How does a binder grip a surface where a few hydrophobic side chains lie among many charges? The target, a DUF982 domain-containing protein from the Rhizobium/Agrobacterium group, presents arginine-rich helical surface beside an N-terminal strand, so a partner must accommodate charge, shape and backbone hydrogen bonding together.

Target: MADIIEVDFKLVWRYPVFIRTAESDEQCIGGPDAALDALNHGWSTVRGGGYFEAKRRCVDALRRRGSAELARQRFIQAAMAAGVLA

Starting nanobody: EVQLVESGGGVVQPGGSLRLSCAASGFTISDRPMYWYRQAAGIERELIASIYGPNVIDYVDSVKGRFTISRDNSENTMYLQMNSLRAEDTGLYYCTADDVLTSGGRVKIIQYWGQGTLVTVSS

The two are predicted to dock like this:
């Protein structure tokens, strides 16, 4: 059994986060939705510290049970640890 | 096809213990965020425990210290060890897993659900 949870609102961080992965030039990550996409696709061959915490906080924000700013902070930490923070 | 199958529910006395299992097929659980929910009669489903990899585990206050979430990657199975059970813990327990999809600038979260296993705590 599966439920589809549509995220029909846009959470936008006051300040975006810029990353650069091996698969792309600089990307502008403007919110938890884009952050989850980056974490789930082409992130890094070696996951750094904070990878799962960033995913948790982004999911929590999109499910309206967590702070978008906390998700941003944790995403920055994961990007730094993975060496992809631009 | 993704399937989640819960087992291990039953009838226990207050103070007793149960271990619930959630056997997964159609995906590998080791990297996936997974959850336990419970539902008492007439109440919305309540998230009670989550696991996001080896060290990102969270509980609601009402079960913290009594329940332990864990997983065995070799068996592709998640567990919930429930100790010091109380009447308030009676309910239908579900395991879930999230998948996050992006398409055209929109995000879908697909939440897979098991069918539930019943826990009854009565004297």
């Amino acid at each position: 059994m599966a439920d589809i949870i549509e995220v029909d609102f846009k959470l936008v961080w006051r300040y975006p986060v810029f990353i650069r992965t091996a698969e792309s030039d600089e990307q502008c990550i403007g919110g938890p939705d884009a952050a989850l996409d980056a974490l789930n696709h082409g992130w890094s061959t070696v996951r750094g510290g904070g990878y799962f915490e960033a995913k948790r906080r982004c999911v929590d924000a999109l499910r309206r049970r967590g702070s978008a700013e906390l998700a941003r902070q944790r995403f920055i930490q994961a990007a730094m640890a993975a060496g992809v923070l631009a | 096809e993704v399937q989640l199958v819960e087992s291990g529910g039953g009838v226990v006395q207050p103070g007793g213990s149960l271990r619930l299992s959630c056997a997964a097929s159609g995906f590998t659980i080791s990297d996936r965020p997974m959850y336990w929910y419970r539902q008492a009669a007439g109440i919305e489903r309540e998230l009670i425990a989550s696991i996001y990899g080896p060290n990102v585990i969270d509980y609601v206050d009402s079960v913290k210290g009594r329940f332990t979430i864990s997983r065995d990657n070799s068996e592709n199975t998640m567990y919930l060890q429930m100790n010091s059970l109380r009447a308030e813990d009676t309910g239908l327990y579900y395991c879930t897993a999230d998948d996050v999809l992006t398409s055209g600038g929109r995000v879908k979260i697909i939440q897979y659900w098991g069918q539930g296993t019943l826990v009854t705590v009565s004297s």

All structures and effects here are computed, and none is measured in a laboratory. Numbering runs sequentially along each chain, without an antibody scheme, and residues are the binder's unless labelled as the target's.

Trial 1 makes I29V-position and CDR3 swaps together, I29->V/V100->L. I29 has no steady contact, while V100 rests against target L36. Predicted binding is improved, and both swaps are kept. V29 stays off the target, and L100 meets target V59. Leucine's reach may suit this hydrophobic patch, but its effect is not isolated.

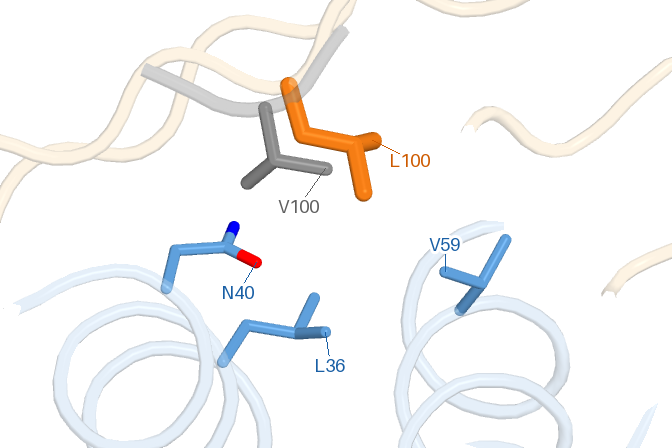
V100->L near target L36, N40 and V59, with the old side chain gray, the new one orange and target residues blue. Dashes in these pictures mark polar contacts in a single prediction; the text counts only contacts that most of the models share.

Trial 2 tries D98->G/I109->L/Q111->W in CDR3. D98 forms a salt bridge with target R63, while I109 and Q111 pair backbone to backbone with target I5 and D3, respectively. The modelled interaction gets far weaker, and no reliable placement emerges. Losing the charge pair or crowding the strand could be responsible.

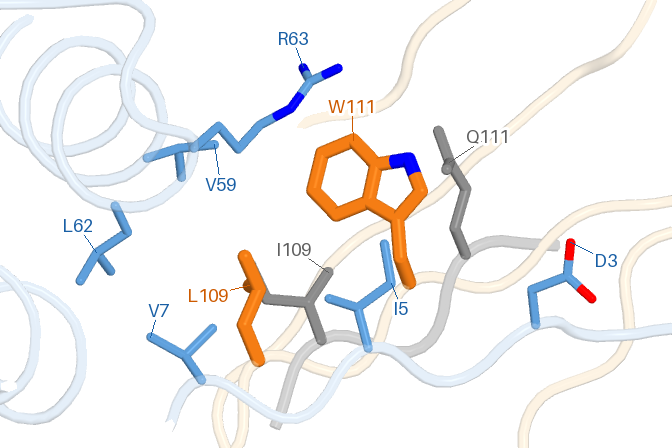
Q111->W and I109->L beside target D3, I5 and R63.

Trial 3 is G105->N/V107->N/Y112->V. G105 grazes target D33, V107 packs against it, and Y112 covers target A2. The calculation strongly disfavors the set. N107 bonds to the backbone of target V7, but V112 only brushes the strand, and L100, T102 and I109 lose contacts, suggesting that CDR3 sits less snugly.

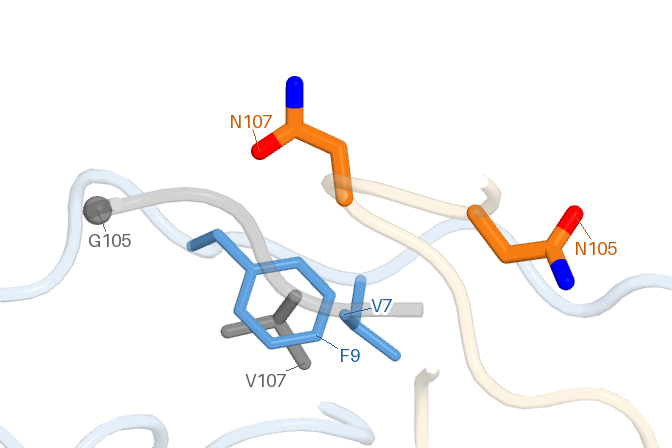
V107->N and G105->N near target V7 and F9, with the old binder laid onto the new pose.

Trial 4 introduces S30->D/P33->I/R106->S. Only P33, in CDR1, reaches the target, skimming its V59. The modelled interaction gets stronger, making this the best design so far. I33 packs against target R56 and V59, while Y35 and S50 gain hydrogen bonds to target R63 and R56. Isoleucine plausibly fills space that proline leaves open, though the two non-contacting swaps may contribute.

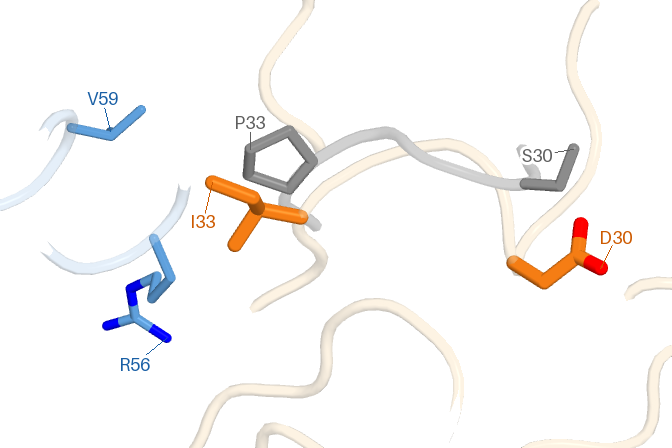
P33->I and S30->D with target R56 and V59.

Trial 5 tests D30->E/I33->M/K108->Q. D30 has no steady partner, I33 lies on target R56 and V59, and K108 on target I4. Predicted binding is essentially unchanged, and the swaps are dropped. M33 also reaches target K55, but Q108 loosens from target I4, so gains may offset losses.

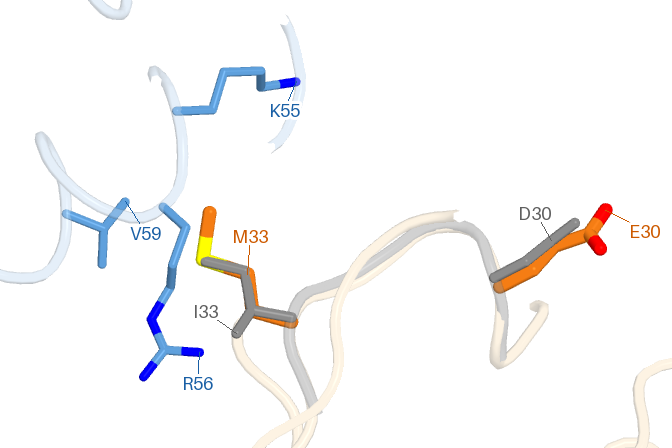
I33->M and D30->E with target K55, R56 and V59.

Trial 6 combines T28->S/L100->V. T28 lies off the interface, and L100 touches target V59. The calculation shows no clear preference, so the best design so far stands. V100 reaches target V59 too, suggesting that either aliphatic side chain serves in this background.

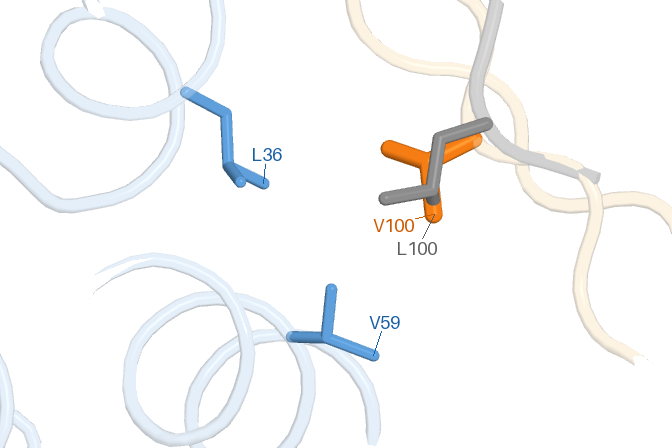
L100->V beside target L36 and V59.

Trial 7 makes Y35->H/V56->Y/G105->S. Y35 hydrogen-bonds to target R63, V56 in CDR2 nestles among target F52, E53 and R56, and the G105 backbone bonds to target D37. Predicted binding is sharply reduced, with no trustworthy arrangement of the complex. Tyrosine may be too bulky at 56, but any of the swaps could be the cause.

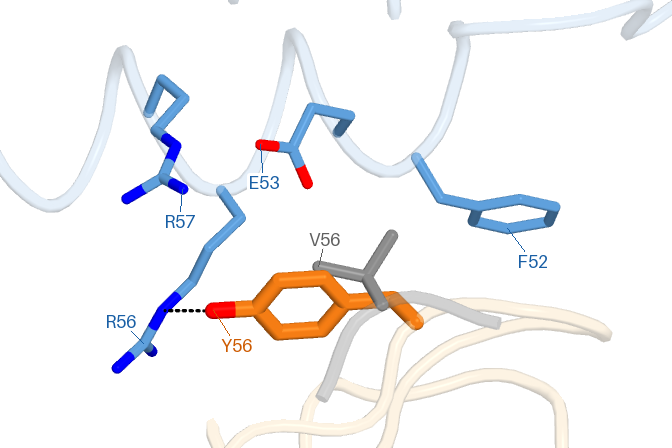
V56->Y among target F52, E53, R56 and R57.

Trial 8, V56->G/S106->T, changes the same packed valine and a serine without steady contacts. This pair is expected to hurt. G56 retains only a glancing contact with target R56, so the loss of valine's packing is the likely cost.

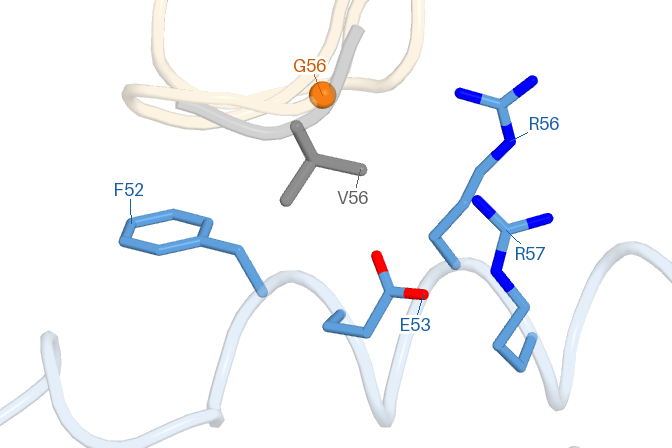
V56->G among target F52, E53, R56 and R57.

Trial 9 is I33->P/L100->V/S103->K. I33 and L100 share target V59, and the S103 backbone bonds to target D37. The modelled interaction gets weaker. V100 keeps its contact, whereas P33 and K103 hold none steadily. Since valine is tolerated in trial 6, the other two swaps are likelier causes.

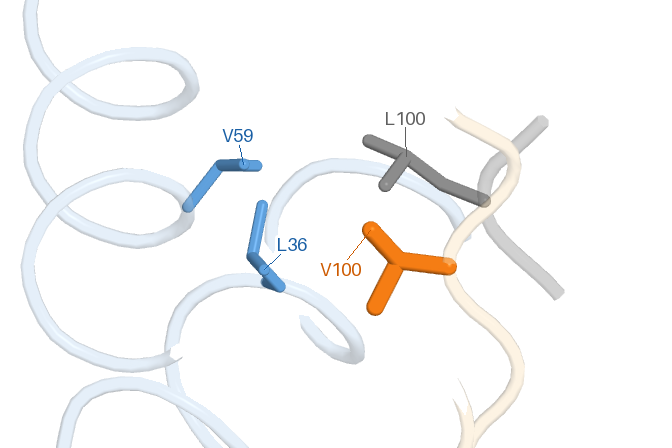
L100->V with target L36 and V59.

Trial 10 tries S50->N/G53->S/S103->D. S50 hydrogen-bonds to target R56, G53 skims target F52, and S103 bonds to target D37. The set is heavily disfavored, and the calculation cannot place the binder with confidence. Repulsion between D103 and target D37 is one possible reason.

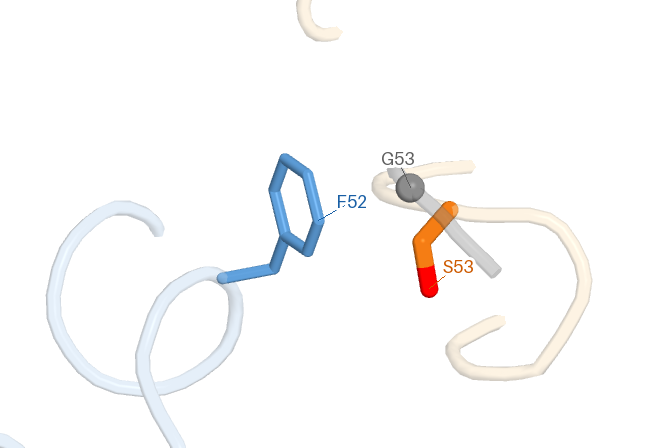
G53->S next to target F52.

Trial 11, T28->S/R32->W/D99->E, alters three loop residues lacking steady target contacts. The calculation favors it, and all three swaps carry forward. The new residues also stay off the target, so contacts do not explain the gain. Removing a positive charge might ease the approach to an arginine-rich face.

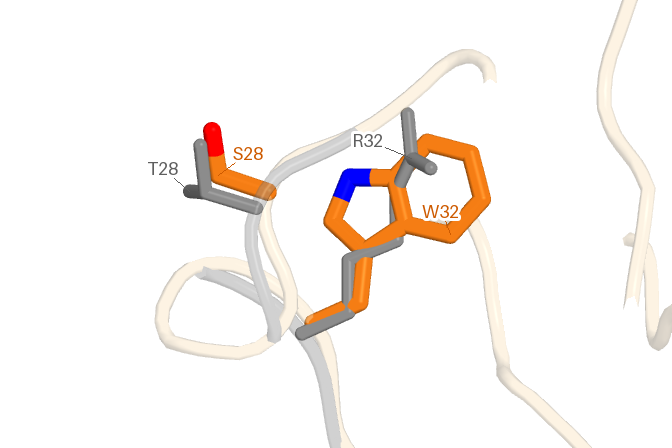
T28->S and R32->W, with no target residue close enough to draw.

Trial 12 introduces D98->Y/S103->H/G104->Y. D98 pairs with target R63, while S103 bonds to target D37 and G104 brushes it. Predicted binding is greatly reduced. Y98 packs against target V59 and R63 and hydrogen-bonds to the latter, while H103 and Y104 merely graze target D37. Added packing apparently cannot replace the lost salt bridge and backbone bond.

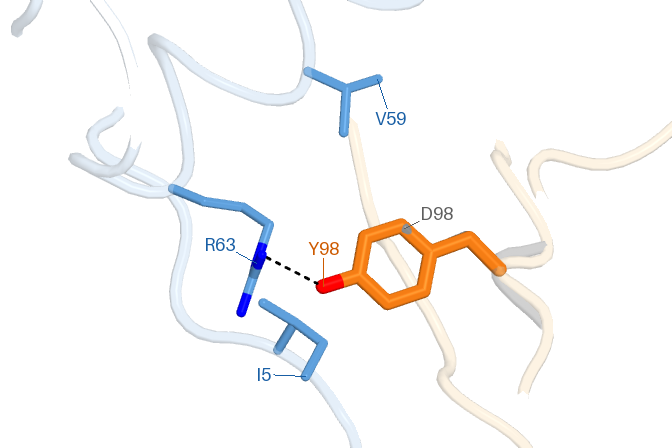
D98->Y near target I5, V59 and R63.

Trial 13 tests G53->S/D98->V, changing the glycine beside target F52 and the acid paired with target R63. The modelled interaction becomes much weaker. S53 still skims target F52, and V98 hardly reaches target R63. Every trial replacing D98 fares badly, which points to its charge, although it is never swapped alone.

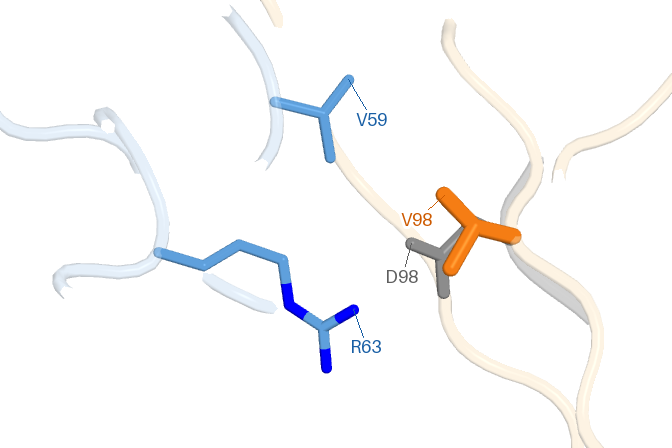
D98->V near target V59 and R63.

Trial 14 makes S50->G/T102->V/S103->R. The old residues hydrogen-bond to target R56, N40 and D37, respectively. These swaps are expected to hurt considerably. G50 and R103 have no steady contacts, and V102 keeps only packing against target D37. Valine resembles threonine without its hydroxyl, so small polar groups probably matter here.

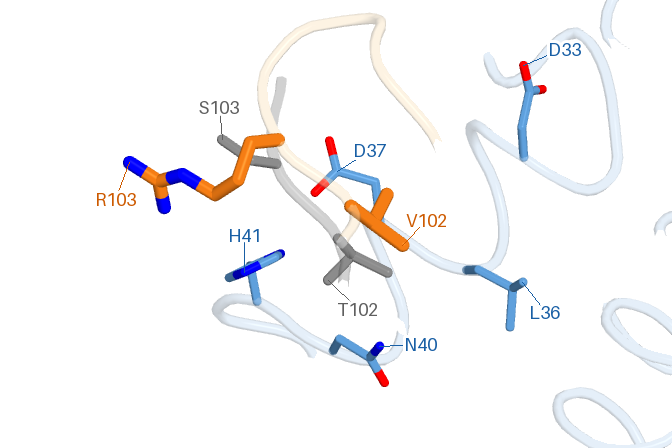
T102->V and S103->R near target L36, D37 and N40.

Trial 15 is V29->I/S106->G/Q111->D. Only Q111 engages the target, bonding to its D3 and R63 and packing against its I5. Predicted binding is reduced. D111 keeps the backbone bond and forms a salt bridge with target R63, but no longer packs against target I5. Contacts from T102, S103 and W113 also disappear, and these losses may outweigh the new charge pair.

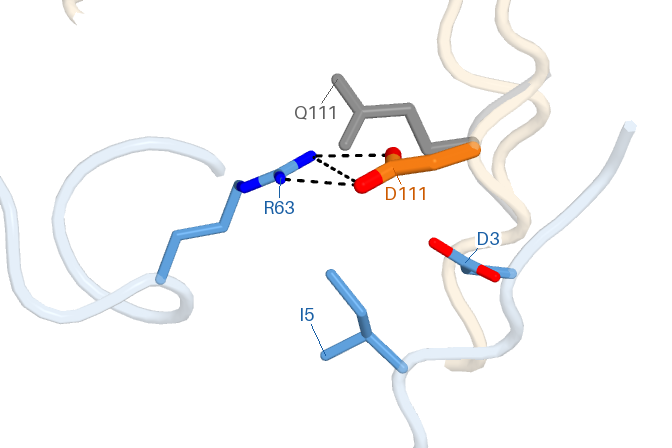
Q111->D with target D3, I5 and R63.

Trial 16 combines Y35->I/G53->A. Y35 now lightly touches target R56, V59, R63 and R65, and G53 skims target F52. The calculation strongly disfavors the pair. I35 brushes only target R63 and R65, while A53 packs against target F52 and P54 loses that contact. Even a methyl group may displace CDR2, though the missing tyrosine could matter as much.

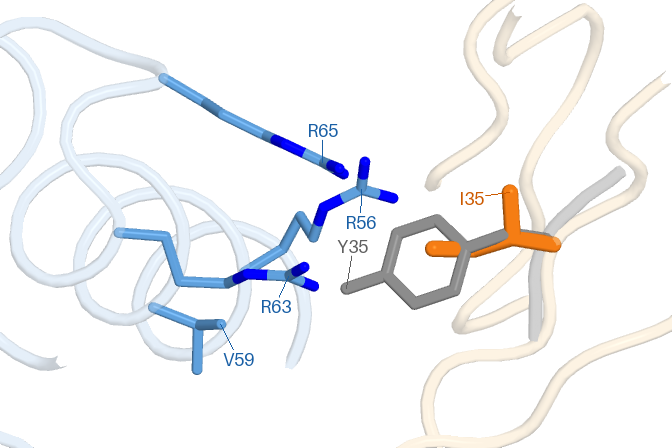
Y35->I near target R56, V59, R63 and R65.

The best design overall comes from trial 11, with predicted binding far better than at the start. It carries T28->S/I29->V/S30->D/R32->W/P33->I/D99->E/V100->L/R106->S.

Final nanobody: EVQLVESGGGVVQPGGSLRLSCAASGFSVDDWIMYWYRQAAGIERELIASIYGPNVIDYVDSVKGRFTISRDNSENTMYLQMNSLRAEDTGLYYCTADELLTSGGSVKIIQYWGQGTLVTVSS

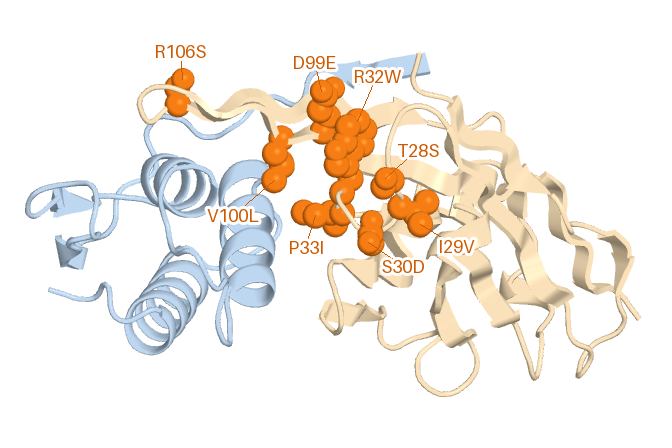
The final complex, with the target pale blue, the binder pale orange and side chains that differ from the start as orange spheres.

The predictions favor a binder that pairs its backbone at I109, Q111 and W113 with the target's N-terminal segment and answers the arginines with acids: D98 for target R63, and D58 for target R56 and R57. They favor aliphatic side chains at 33 and 100 over target V59, and valine at 56, with Y52 and P54, around target F52. Small polar residues suit 50, 102 and 103, where they hydrogen-bond to target R56, N40 and D37.

Although the evidence comes from combined swaps, the calculations argue against removing the acid at 98, replacing Y35, enlarging G53, making 56 much smaller or larger, or putting bulk or charge at 103. A new contact is unlikely to improve predicted binding if it costs the neighboring ones.